Engineer: The target is the gamma subunit of 2-oxoglutarate ferredoxin oxidoreductase from Paracholeplasma.

Target sequence: MNKTIRIAGFGGQGVMLLGQLIAHASMNKGYQSTFVPTYGPETRGGTANCMVCISDEEIFSPVFDQSMDFICFNEPSYLKFYDKTKNLILYNATLVKTKNNDERHIGIEATLLAKEIDDRSLNMVMLGAYLKKTNLLNLEDVINSLAYFFKDSKKHLIEQNINAIKAGYQAL

Starting binder: GKITIKTKNYTLELKNIDDSDHELTYEEKKNGVIVKIKSKKGILQLDIYDKKGKLLLQIFIFFPKKETEALDIDLEEN

Predicted starting complex, target first:
Amino acid sequence: MNKTIRIAGFGGQGVMLLGQLIAHASMNKGYQSTFVPTYGPETRGGTANCMVCISDEEIFSPVFDQSMDFICFNEPSYLKFYDKTKNLILYNATLVKTKNNDERHIGIEATLLAKEIDDRSLNMVMLGAYLKKTNLLNLEDVINSLAYFFKDSKKHLIEQNINAIKAGYQAL
Amino acid sequence: GKITIKTKNYTLELKNIDDSDHELTYEEKKNGVIVKIKSKKGILQLDIYDKKGKLLLQIFIFFPKKETEALDIDLEEN
């Protein structure tokens, strides 16, 4: 099993945390994984993005131009990467208006769903939807990894993030 | 273990990397880059710089627990 994922959006939408969480949960499930953040604020006009690779074998190419899957948070990121995605384009339909409806495209109103819980849980709604479509990880695998990233003063955010993951999962 | 990193501009091969906690600085002369390697709690961080000290690339590698040994290692409490 080999999976390559690009995750992209604006800074502050939780793109980097989402990538790290997927990699960490995959490691705990017994996969090797890699996380590669993008360099430089001048690159691609302020888009936050990262690359995640997950494999049951050694990872040889943690950096890639084209990905199997694309988790897309906003319109500018969509325009930059939609044509570099092979299998799944999961996009935040609240912020992305696309006229391309081929089989790769799955839209979710993630910003709207997150407002019912907390605006800052947008990334977890997108994660829940991604898990539903790919079955990459169980919900329990991801929930167990949340404690690693939400420690001490942030522990109170774990429950709302679980609710956001479930909302995204159930929306598809 | 061997780690091979391929980008549009260069290919790096790193050998004898383990998952022990340590720091290592490695000069890769073929591509003219400096690689700083940090390892902590089963996560390997590679920071790749050009000769002028500009950070070109960061790679985080997550190594799974060995399933046959069934080690109960808490990555947060090491």

Analyst: All structures and binding outcomes here are computed predictions, not measurements.

Engineer: What would you expect from the first trial, T4Y with Q58F in the binder?

Analyst: Much weaker predicted binding. Binder Q58 lies in a strand against target P37, while T4 is in a loop with no lasting contact. The variant has no reliable docking position, so neither mutation can be singled out. The starting design remains the running best.

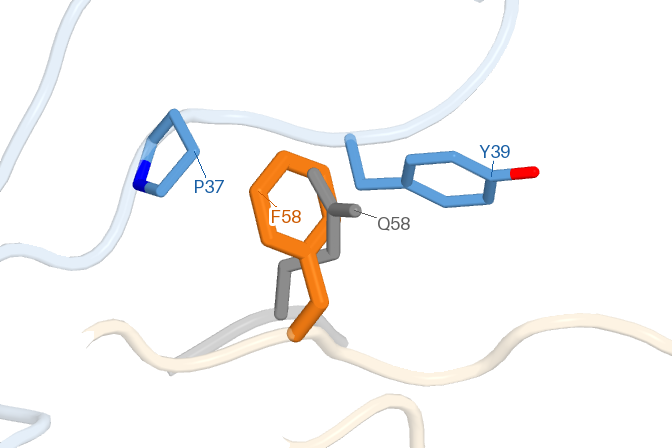
Q58F near target P37 and Y39, with the old side chain gray, the new one orange and target residues blue. These views use one predicted model apiece and draw its polar contacts as dashes; the text follows the consensus of the predictions, so the two can differ.

Engineer: Explain what K41P with L44P does to binding.

Analyst: It greatly enhances predicted binding, and this becomes the running best. Neither loop position holds a target contact before or after. The binder shifts, however, bringing its I43 against target M27 and its F62 against target F35. Proline restricts the backbone, so the pair may act indirectly by shaping the loop.

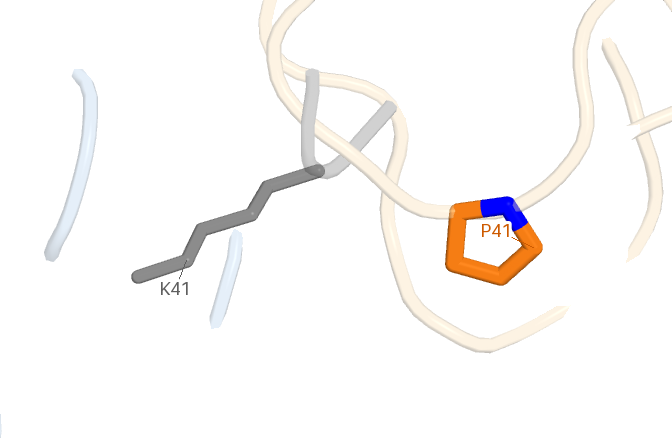
K41P, with the old binder overlaid on the new pose and no target residue near enough to draw.

Engineer: Evaluate H22F with P64S: better, worse or equivalent?

Analyst: A much worse binder in the prediction. Binder loop residue P64 rests on target M27, G30, Y31 and Q32. Serine keeps Y31 and hydrogen-bonds to the G30 backbone, while position 22 stays off the interface. The binder moves, gaining a salt bridge from its K2 to target E58, but its I61 leaves target T34 and its F62 leaves target F35. Those losses may outweigh the new bonds.

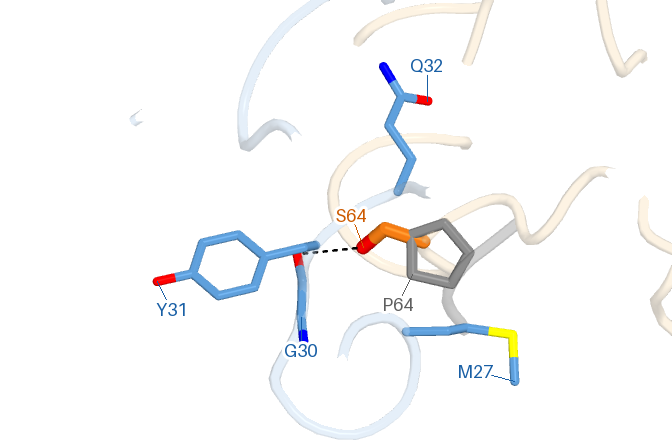
P64S beside target M27, G30, Y31 and Q32.

Engineer: Any binding benefit from L14P with A70K?

Analyst: Yes, a predicted benefit, and both join the running best. Position 14 makes no steady contact either way. Binder A70, in the last strand, only grazes target E58 and I59, whereas lysine lies against I59 and forms a backbone hydrogen bond with target F60. Binder L71 and D72 also gain contacts with target F60 and S61, respectively. This suggests better strand pairing, though either mutation could be responsible.

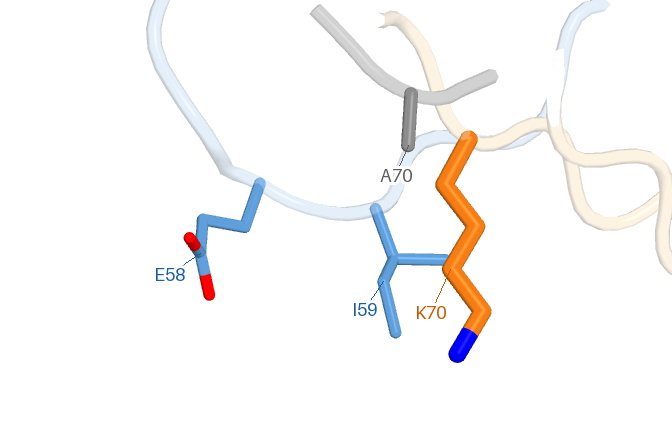
A70K beside target E58 and I59.

Engineer: Is D72Y expected to increase affinity?

Analyst: No, a decrease is expected. Binder D72 touches target I59 and hydrogen-bonds with target F60 and S61. Tyrosine only leans on F60, and binder K70 loses target I59 too. The large ring seems to disturb the strand pairing that the short aspartate allows.

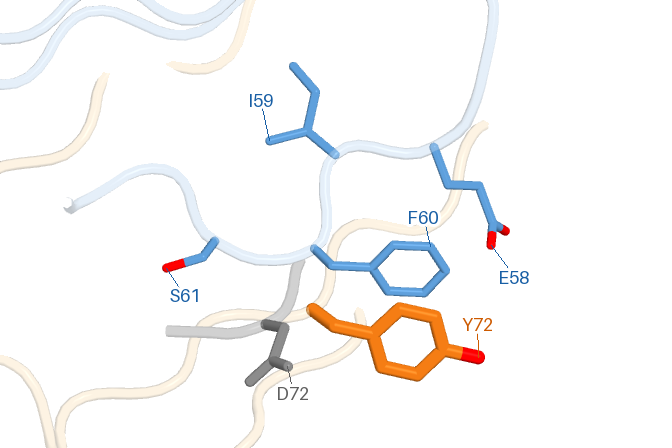
D72Y beside target E58, I59, F60 and S61.

Engineer: Does F60Y with F62V leave binding unchanged?

Analyst: No, predicted binding falls sharply. Binder F60 covers target F35 and P37, while binder F62 sits among target A23, H24, M27 and S33 to F35. Their backbones bond to target F35 and S33, respectively. Adding a hydroxyl to one ring and removing the other may spoil this packing, but the modelled placement is too uncertain to tell.

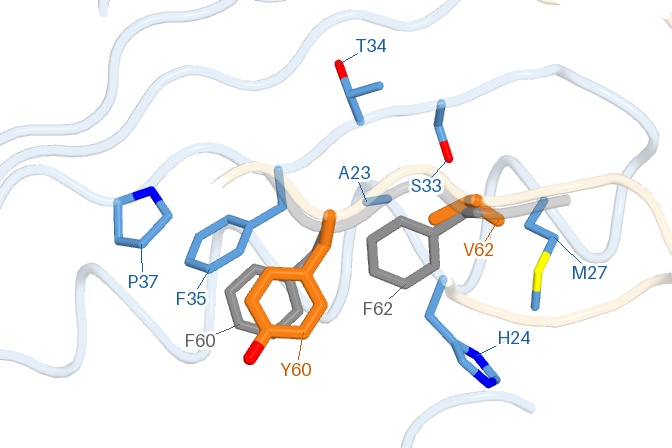
F62V and F60Y overlaid on the earlier pose, near target A23, H24, M27, S33 to F35 and P37.

Engineer: What would you expect from F62I with K70T?

Analyst: Far weaker binding is predicted, with no dependable pose. The pair replaces the ring lying between the target's helix and strand, and shortens the side chain resting on target I59. Either loss could matter.

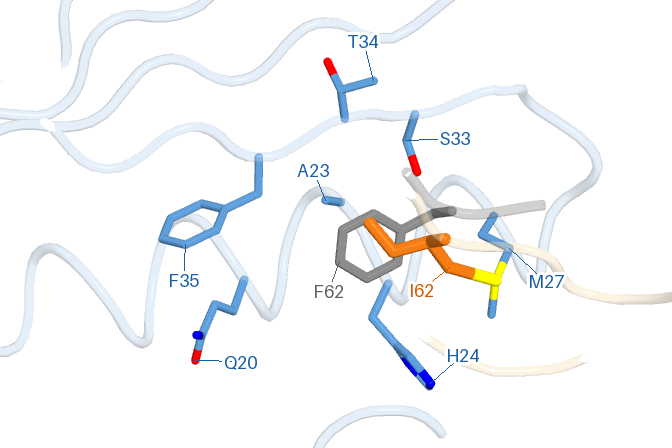
F62I near target Q20, A23, H24, M27 and S33 to F35.

Engineer: Explain the effect of F62Y with F63Y.

Analyst: It impairs predicted binding. Binder Y62 keeps target A23, H24, M27 and S33, including the backbone bond, but loses T34 and F35. Loop position 63 just brushes target M27 with either ring. A hydroxyl may fit poorly at 62, though the pair leaves that unproven.

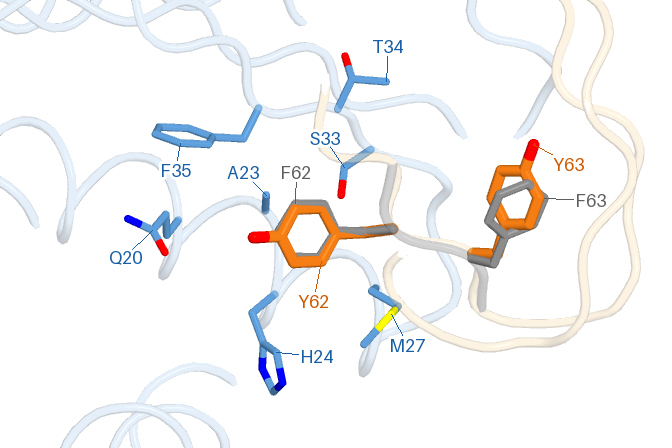
F62Y and F63Y near target Q20, A23, H24, M27 and S33 to F35.

Engineer: How does F62I alone compare with the running best?

Analyst: It is predicted to be a much worse binder. Isoleucine also keeps target A23, H24, M27 and the bond to S33 while losing T34 and F35. Hydrophobicity alone appears insufficient: the site seems to need the reach and flat shape of phenylalanine.

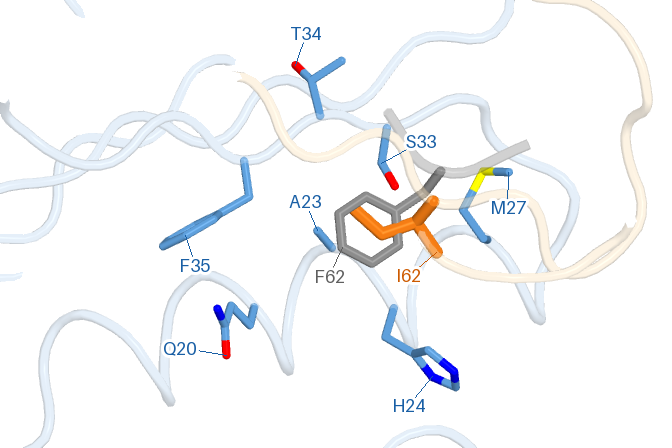
F62I among target Q20, A23, H24, M27 and S33 to F35.

Engineer: Any benefit from L57M with I73Y?

Analyst: None, the pair is a large predicted liability. At binder strand position 57, methionine touches target V36 and V63 just as leucine does. Binder I73 rests on target P62, but tyrosine finds no stable contact, and binder E69 and K70 lose target Q32 and I59. That hints at a loosened last strand, without clearing L57M.

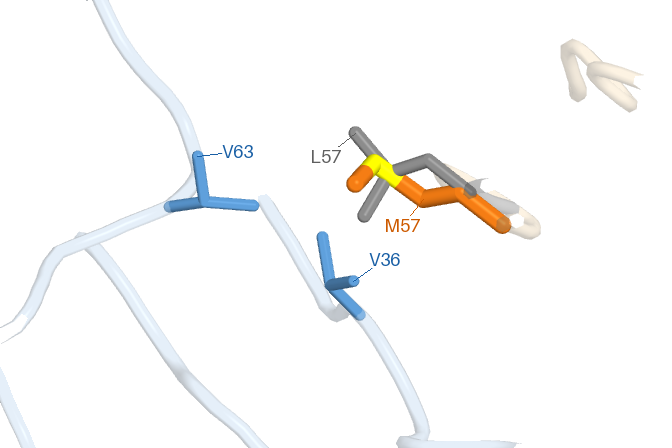
L57M beside target V36 and V63.

Engineer: Is P64W expected to raise affinity?

Analyst: No, a large decrease is expected. Proline's contacts with target M27 and G30 to Q32 give way to a glancing touch on Q32. Binder I59 also loses target T34, and binder E69 and K70 lose their side-chain packing. Tryptophan is probably too bulky for this loop position.

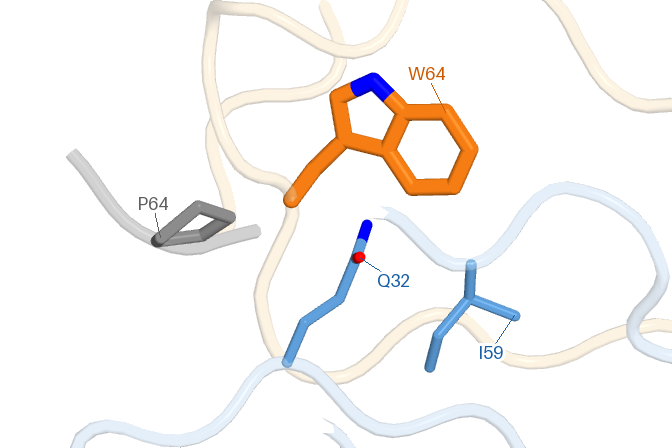
P64W near target Q32 and I59, with the old binder overlaid on the new pose.

Engineer: Does L71Y with D72L leave binding unchanged?

Analyst: No, modelled binding drops steeply. Binder L71 lies on target F60 and P62, whereas tyrosine moves to target T34 and I59, hydrogen-bonding to the I59 backbone. Leucine at 72 touches target F60 but loses aspartate's hydrogen bonds. The one new bond apparently cannot make up for the disrupted pairing.

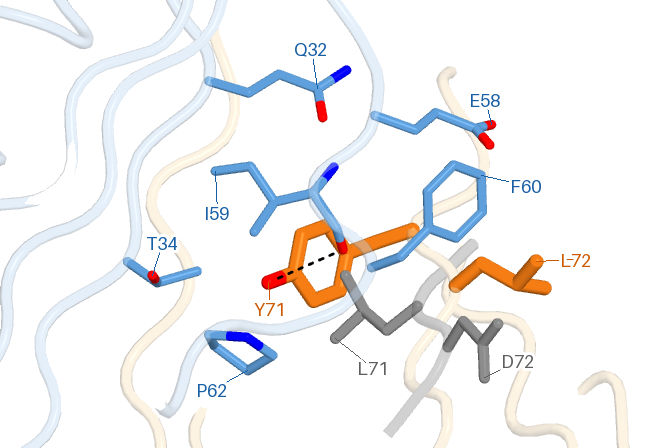
L71Y and D72L near target Q32, T34, E58, I59, F60 and P62, with the old binder overlaid on the new pose.

Engineer: What would you expect from P64S alone?

Analyst: Stronger predicted binding, and it joins the running best. Serine keeps only target M27 from proline's contacts, so the contacts don't explain the gain. A small, flexible residue may ease the loop. The earlier trial with this mutation included H22F and lacked L14P and A70K, so its effect may depend on context.

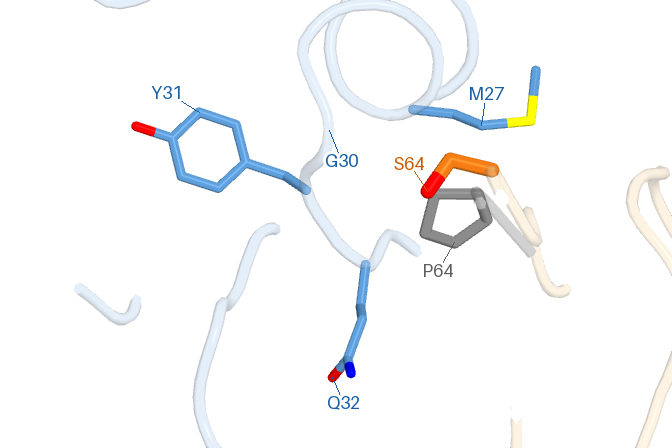
P64S near target M27, G30, Y31 and Q32.

Engineer: Explain what I59S with I61F does.

Analyst: It severely impairs predicted binding. Binder I59, in the strand paired with the target's, sits against target T34, V36 and P62. Serine only skims target F35, V36 and P62. Position 61 touches target T34 with either side chain. Lost hydrophobic packing at 59 is a plausible cause, though the larger ring at 61 may contribute.

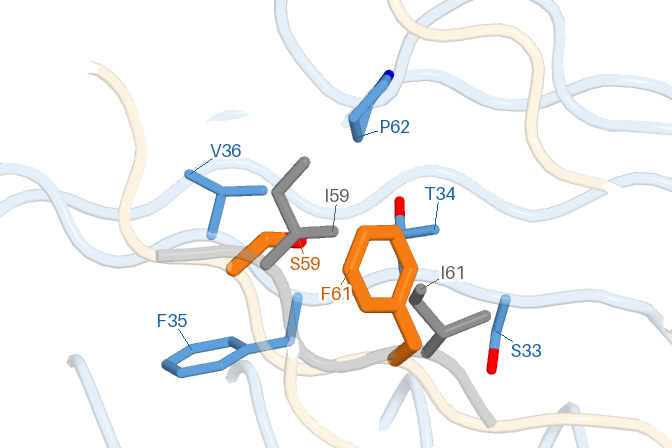
I59S and I61F near target S33 to V36 and P62.

Engineer: Evaluate I34V with L71S.

Analyst: A far worse binder by prediction. Binder strand residue I34 hardly reaches target I59, while binder L71 covers target F60 and P62. Serine offers little to those nonpolar rings, but with no trustworthy pose for the variant, that explanation is tentative.

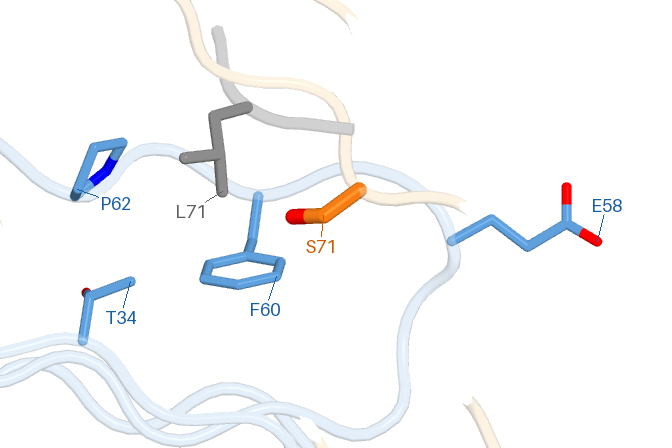
L71S overlaid on the earlier pose, near target T34, E58, F60 and P62.

Engineer: Any benefit from K70Q with D72H?

Analyst: None, it is a predicted liability. Glutamine only grazes target E58 to F60, losing the backbone bond to F60. Histidine keeps the bond to target S61 but loses I59 and F60. Binder L71 slips off target F60 too, suggesting that the strand is peeling away.

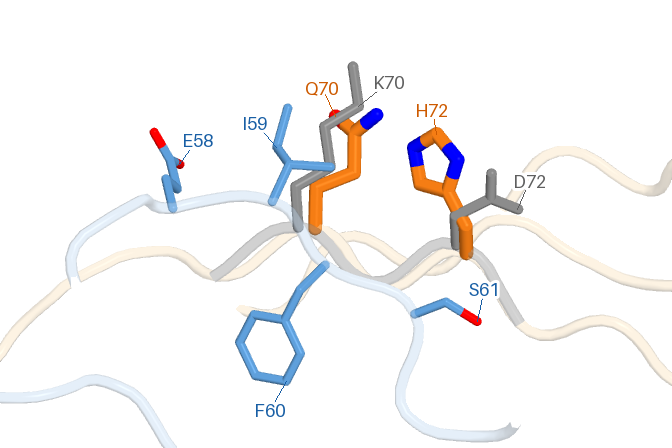
D72H and K70Q beside target E58, I59, F60 and S61.

Engineer: Is I43V with K70L expected to increase affinity?

Analyst: No, a decrease is expected. Binder loop position 43 trades target Y148 for M27. Leucine at 70 makes only faint contact and loses the backbone bond to target F60, while binder D72 loses target I59. Lysine's long, charged side chain may suit the neighborhood of target E58, but no salt bridge appears and I43V could share the blame.

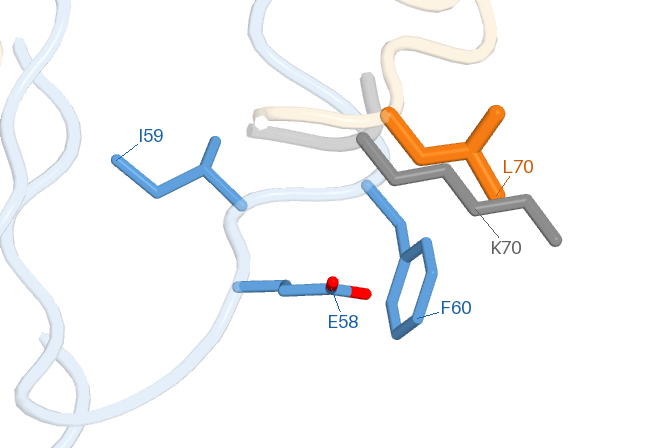
K70L beside target E58, I59 and F60.

Engineer: Which design is best overall?

Analyst: The one carrying L14P, K41P, L44P, P64S and A70K. It is predicted to bind far better than the start, with a confidently modelled interface.

Final binder: GKITIKTKNYTLEPKNIDDSDHELTYEEKKNGVIVKIKSKPGIPQLDIYDKKGKLLLQIFIFFSKKETEKLDIDLEEN

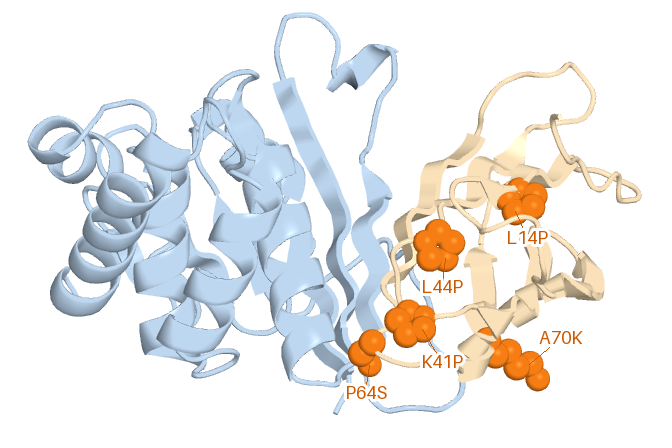
The final complex, with the target pale blue, the binder pale orange and side chains that differ from the start as orange spheres.

Engineer: What does this target want from a binder?

Analyst: The predictions favor two strands making backbone hydrogen bonds, one with target S33 and F35, the other with target F60 and S61. In the first, the clearest preference is phenylalanine at binder 62, beside target A23, H24 and M27. Binder L57, I59, F60 and I61 add hydrophobic packing, though they were changed only in paired mutations. In the second, the predictions favor the short aspartate at binder 72 and, less certainly, lysine at 70 and aliphatic residues at 71 and 73.

Away from the strands, they favor prolines at binder 41 and 44 as a pair, and a small serine at 64 in this background. They disfavor tryptophan at 64, isoleucine at 62, tyrosine at 72, and changes that gain a stray polar contact while losing established packing or strand pairing.